# A nanobody against a putative restriction endonuclease domain

A threonine near the target's C terminus sits on a strand where two nanobody loops, CDR2 and CDR3, meet it. The target is a bacterial putative restriction endonuclease domain-containing protein. Every structure and every change in binding here comes from computation, not experiment.

Target: MFRVVTTPALLTAEDVERISLPGKQVELVRGQLIVREPPGTYHGVIAANLAYFLSVFVRQHGSGTVFAQDTGFKIASDPDTVRAPDVAFLRRERAGVIQARGYAAAAPDLLAEILSPDDRPADVLAKVADWLAAGTKIVWVVDPDRREARVYRQDGSLSVLGNDDALDGEDVLPGFTCPLKDVLHS

Starting nanobody: QVQLQESGGGLEQAGDSLRLSCAASGLTSSNYIMGWFRQAPGKEREFVAYINSYSGYAYYTNSVKGRFTISRDNAKNTVYLQMNSLKPEDTAVYYCARLRPVIGIYTPSDVDYWGQGTQVTVSS

This is the structural model for those sequences.
Amino acid sequence: MFRVVTTPALLTAEDVERISLPGKQVELVRGQLIVREPPGTYHGVIAANLAYFLSVFVRQHGSGTVFAQDTGFKIASDPDTVRAPDVAFLRRERAGVIQARGYAAAAPDLLAEILSPDDRPADVLAKVADWLAAGTKIVWVVDPDRREARVYRQDGSLSVLGNDDALDGEDVLPGFTCPLKDVLHS
Amino acid sequence: QVQLQESGGGLEQAGDSLRLSCAASGLTSSNYIMGWFRQAPGKEREFVAYINSYSGYAYYTNSVKGRFTISRDNAKNTVYLQMNSLKPEDTAVYYCARLRPVIGIYTPSDVDYWGQGTQVTVSS
């Protein structure tokens, strides 16, 4: 569950960097602050599993950089949008966008969004659309309740994977596959 | 029960081309990974290529990149390996395989089902 925090003026990414809401997760969507509770423990297990599997592969092959939860990416300006994916990957060639301070002004090349029980389908699709419009090549939407994953691609194609299928990095992360049931393992 | 049947092997000269076919039956999911392995005389089976069925993405071992192409005909449940610019070191028994999804580079231990194999011999 999340809530939109309405303010008299639209917020910028810099404004969000100064906001301190202990125990909450925040995003910025077209200048409006989105505040939500931390995800449940199963969501956390899935995110950790996927980050681990990606990181092992990426380090072995020098493929790029994997980002954990709560990493903000500024994907639109005026008004600003800053989204935080559950897991993200950036190809080695784009390492220059990584900054010691502030949000990267770029979209990751590949990312995962792990559904929570209270997520609304329309909000999830809007988030996927924001990522793809910003240049993300592949978005994995992992649904723990259905034990499925939906693979959204920049070309508009969609694949639906079941429990016994694999996530595949495709052209973005060549050679990477990952059993969905291992990602969902608690 | 998944069953895999290879065909198309034979004797070729270096520089020639050959296409292998793998007819699959008993597949219960439309989202699977199929691939090719090969075993040269006195060597272990090694990974050649895979294709995932849901995106058509293909991945190759370095020694065959640019020469071999894996493809799939969904209507026939058949996977192909087009082998161009053949070399004597391509001589091996080629096995079609249905791959268990795993993390990293595929090895023979990651195969759920094997075909019986088809011999490819490339002479100078």

Numbering is sequential along each chain, not by an antibody scheme. The threonine is target T177, flanked by acidic residues (D165, D168, E170, D171) and a hydrophobic patch around helical F53. Each mutation changes the nanobody and is compared with the working design, the best so far.

## Y54W

Y54, in CDR2, rests against target S159 and L161 and hydrogen-bonds to the A166 backbone. With Y54W, the design is predicted to bind much more tightly than the start. Tryptophan loses the hydrogen bond but lies against S159, L161 and A166, so its broader ring probably more than repays the loss. The mutation is kept.

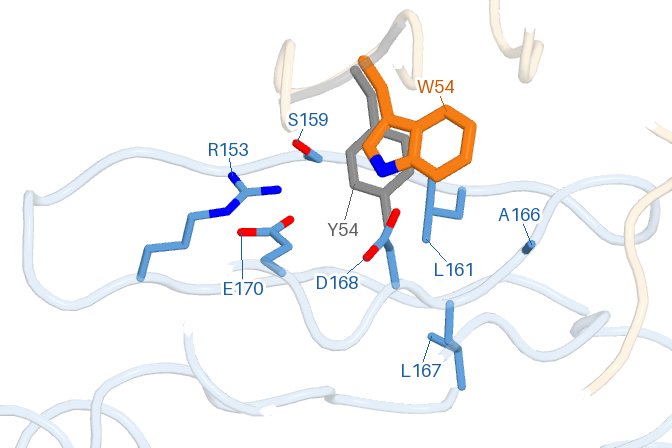
Y54W near target S159, L161 and A166, with the old side chain gray, the new one orange and target residues blue. In every panel, a dashed line is a polar contact in that particular model; only those that persist from model to model count as bonds in the text.

## V102A

V102, in CDR3, hydrogen-bonds through its backbone to target T177. V102A is a predicted improvement on the working design. The bond persists, while nanobody P101 settles against target D165 and nanobody Y106 against T177. A smaller side chain may let the loop seat better. The working design now carries W54 and A102.

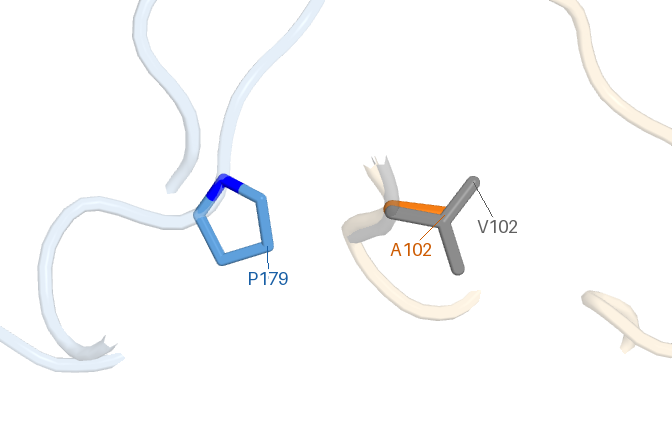
V102A beside target P179.

## A102L

A102 likewise meets target T177 through its backbone. The computed effect of A102L on binding is strongly unfavorable. Leucine retains the bond, but nanobody P101 loses target D165, suggesting that bulk displaces the loop. Alanine stays.

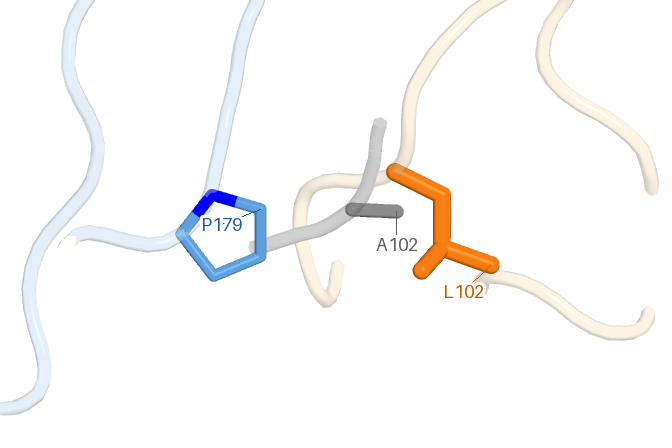
A102L with target P179.

## A102P

Proline next replaces A102, the backbone partner of target T177. The predicted outcome is a large loss. The bond survives, and nanobody I33 gains contact with T177. Nanobody Y106 trades T177 for a hydrogen bond to the target G175 backbone, and P101 leaves D165. Proline's constrained backbone may reshape the loop.

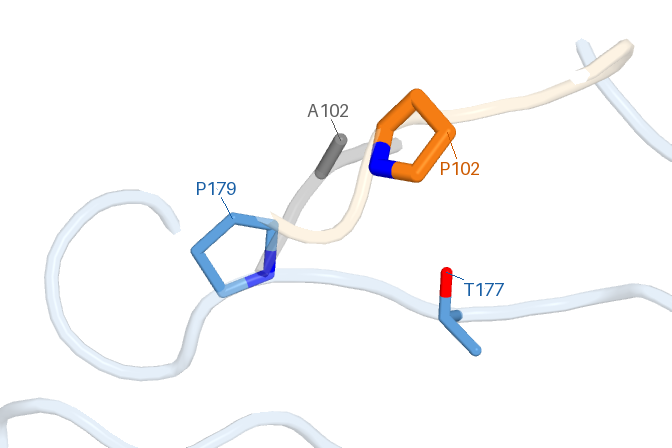
A102P near target T177 and P179.

## Y50D

Y50, in CDR2, hydrogen-bonds to target D168 and leans on both D168 and T177. Y50D makes the modelled hold much looser. Aspartate finds no lasting partner, and the nanobody shifts position. It is probably too short, and its charge may also repel D168.

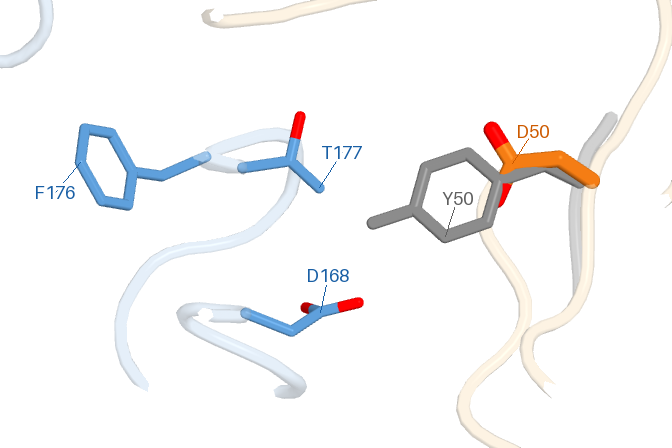
Y50D with target D168, F176 and T177.

## N31P

N31, in CDR1, lies against target D165 and hydrogen-bonds to it and to the V160 backbone. With N31P, the predicted association deteriorates sharply. Proline touches L161 and D165 but cannot donate hydrogen bonds, which likely explains the cost.

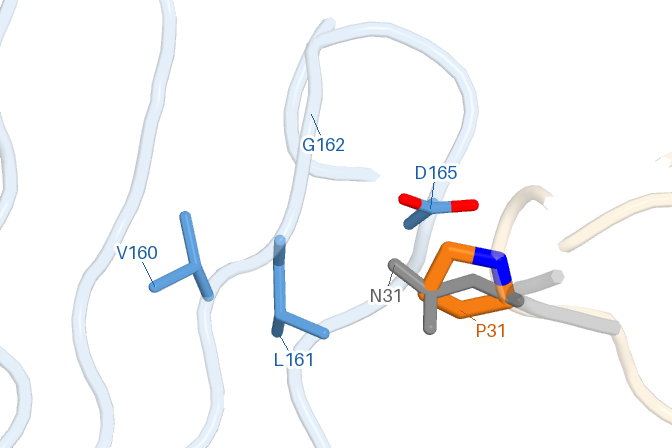
N31P among target V160, L161, G162 and D165.

## N31M

Methionine now replaces N31 and its polar links to target V160 and D165. The resulting design is predicted to bind far more loosely. M31 merely rests on D165, and nonpolar contact appears a poor substitute for hydrogen bonds.

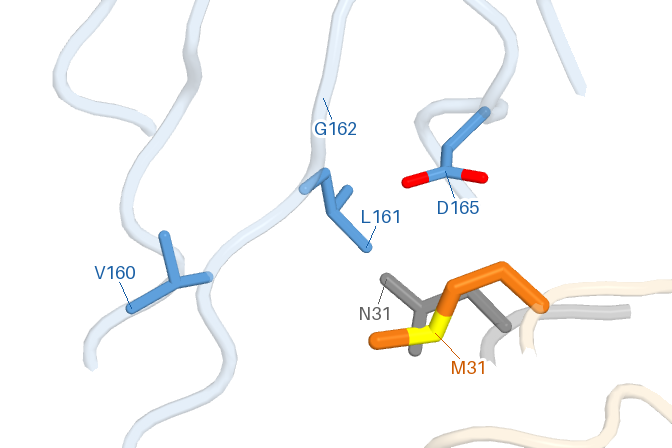
N31M near target V160 and D165.

## W54Y

W54 covers target S159, L161 and A166. Restoring tyrosine, now alongside A102, gives a large predicted regression. Y54 still touches S159 and L161 and hydrogen-bonds to S159 and A166, while nanobody Y50 no longer leans on D168. Again, ring surface seems to outweigh polar bonds here.

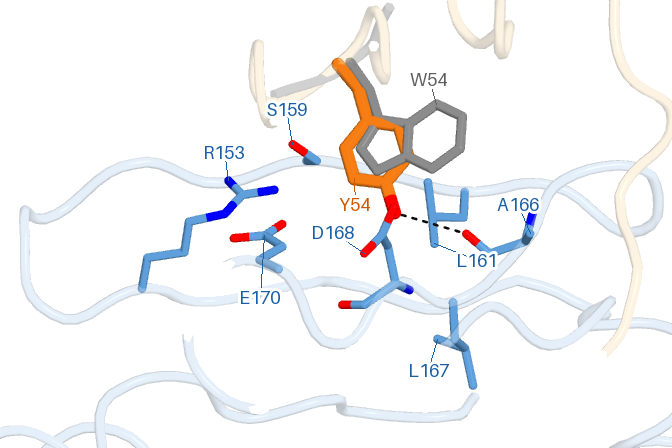
W54Y near target S159, L161, A166 and D168.

## W54R

Arginine takes the place of W54 over target S159, L161 and A166. The computed effect is heavily unfavorable for binding. No reliable bound arrangement emerges, so contacts cannot explain it. A flexible cation may poorly replace a broad ring, especially near target R153.

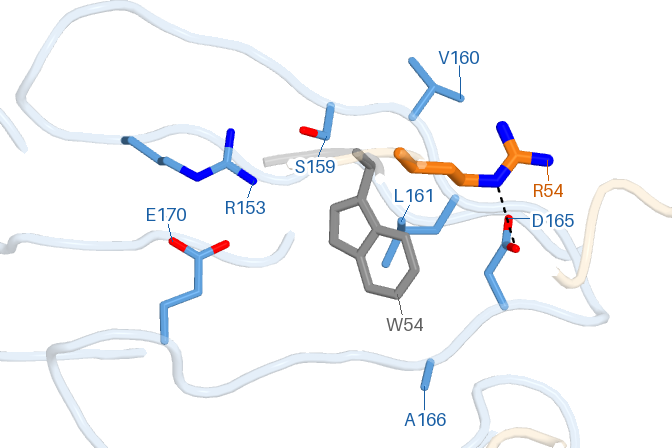
W54R with target R153, S159, L161 and A166.

## Y59I

Y59, in CDR2, lies on the target loop at P174 and G175. For Y59I, the predicted result is a steep loss. The nanobody cannot be placed with confidence. Plausibly, a flat ring fits against proline and glycine better than a short, branched chain does.

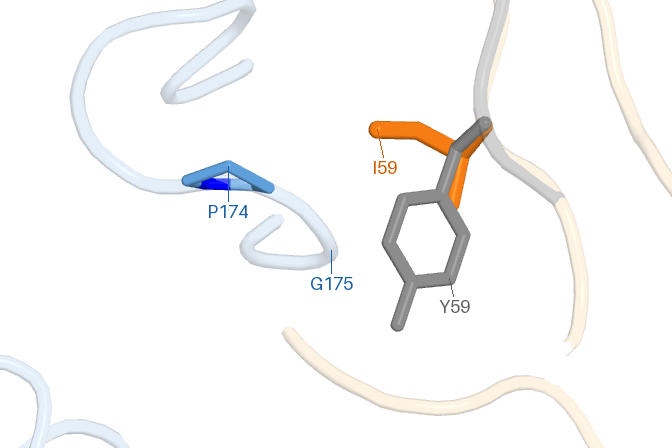
Y59I, laid onto the earlier design's pose, beside target P174 and G175.

## Y50L

Leucine replaces Y50, which bridges target D168 and T177. The predicted grip becomes much weaker. The binding geometry is uncertain, but leucine is uncharged, so repulsion cannot explain both this result and Y50D. Both lack tyrosine's ring and hydroxyl.

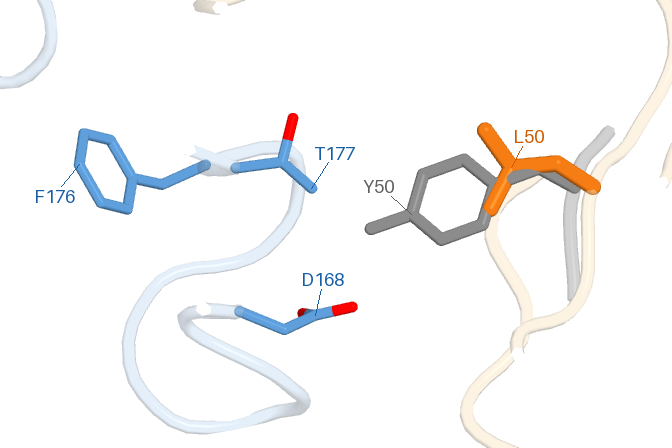
Y50L near target D168, F176 and T177.

## N31K

N31K puts a cation in place of the amide linking target V160 and D165. The modelled association deteriorates, though less than with proline or methionine. Lysine keeps the V160 backbone bond and touches L161 and D165, but does not hydrogen-bond to D165. Retaining part of the polar network may soften the loss.

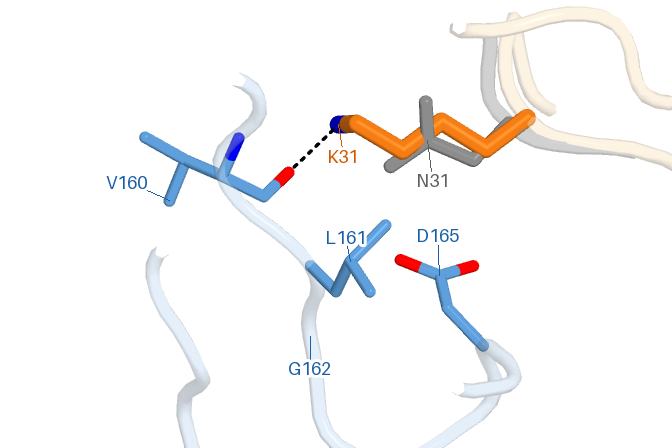
N31K among target V160, L161 and D165.

## A102G

A102G removes the methyl group from the residue whose backbone meets target T177. This design is predicted to bind more loosely. Glycine keeps that bond and adds a backbone bond with target C178, so the contacts do not explain the decline. Extra flexibility or the missing methyl may be responsible.

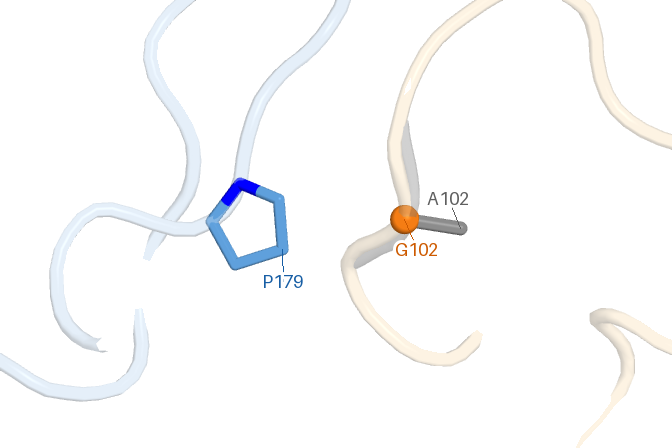
A102G beside target P179.

## Y57I

Y57, in CDR2, lies along target E170 and D171 and hydrogen-bonds to the E170 backbone. Y57I is a marked regression in predicted binding. Isoleucine touches only E170, and nanobody S55 loses its hydrogen bond to E170, although nanobody I105 gains contact with G175. This acidic loop probably suits a long aromatic with a polar tip.

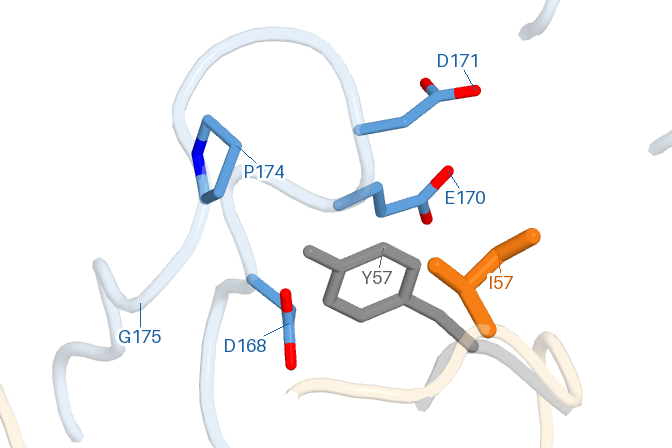
Y57I near target D168, E170 and D171.

## I105V

I105, in CDR3, only grazes target H61 and G175. The computed effect of I105V on binding is about neutral. Valine just brushes H61, consistent with a peripheral position. The working design keeps isoleucine.

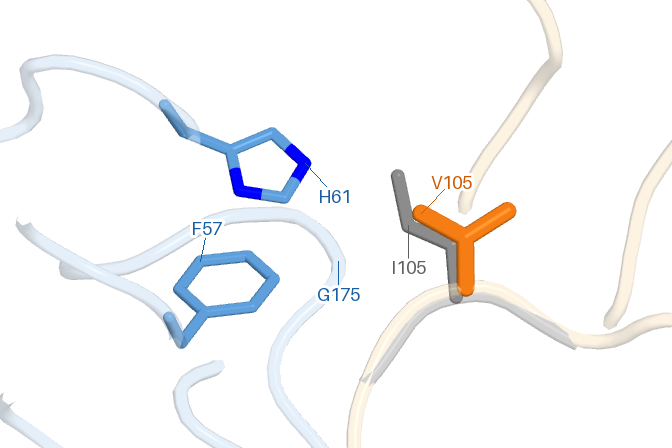
I105V with target F57, H61 and G175.

## I103F

I103, in CDR3, contacts target F53, C178 and P179. With I103F, the predicted outcome is a gain. Phenylalanine gives up P179 but keeps F53 and C178 and reaches V56, F57 and F176, while nanobody I105 settles on G175. The ring likely fills this hydrophobic pocket more completely. The mutation is kept.

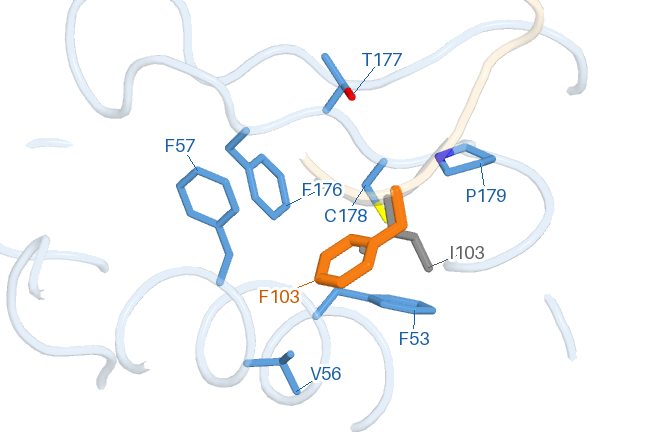
I103F among target F53, V56, F57, F176 and C178.

## What the target asks of a binder

The best design combines Y54W, V102A and I103F. It has a confidently modelled interface and is predicted to bind far better than the start.

Final nanobody: QVQLQESGGGLEQAGDSLRLSCAASGLTSSNYIMGWFRQAPGKEREFVAYINSWSGYAYYTNSVKGRFTISRDNAKNTVYLQMNSLKPEDTAVYYCARLRPAFGIYTPSDVDYWGQGTQVTVSS

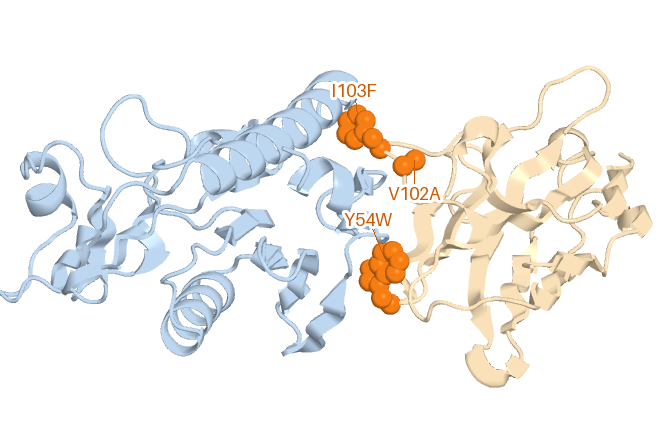
The whole final complex, with the target pale blue, the nanobody pale orange and side chains that differ from the start as orange spheres.

The predictions favor large aromatics at two nanobody positions: tryptophan at 54, over target S159 and L161, and phenylalanine at 103, in the pocket between the target's helical residues and C178. They favor keeping tyrosines at 50, 57 and 59, facing D168 and T177, E170 and D171, and P174 and G175, respectively. Position 31 does best with asparagine, bonded to both V160 and D165. At 102, whose backbone meets T177, alanine beats both glycine and larger residues, while peripheral 105 accepts isoleucine or valine.

The predictions argue against swapping these tyrosines for aliphatic residues, placing aspartate at 50 or arginine at 54, removing the hydrogen bonds at 31, and crowding or constraining CDR3 at 102.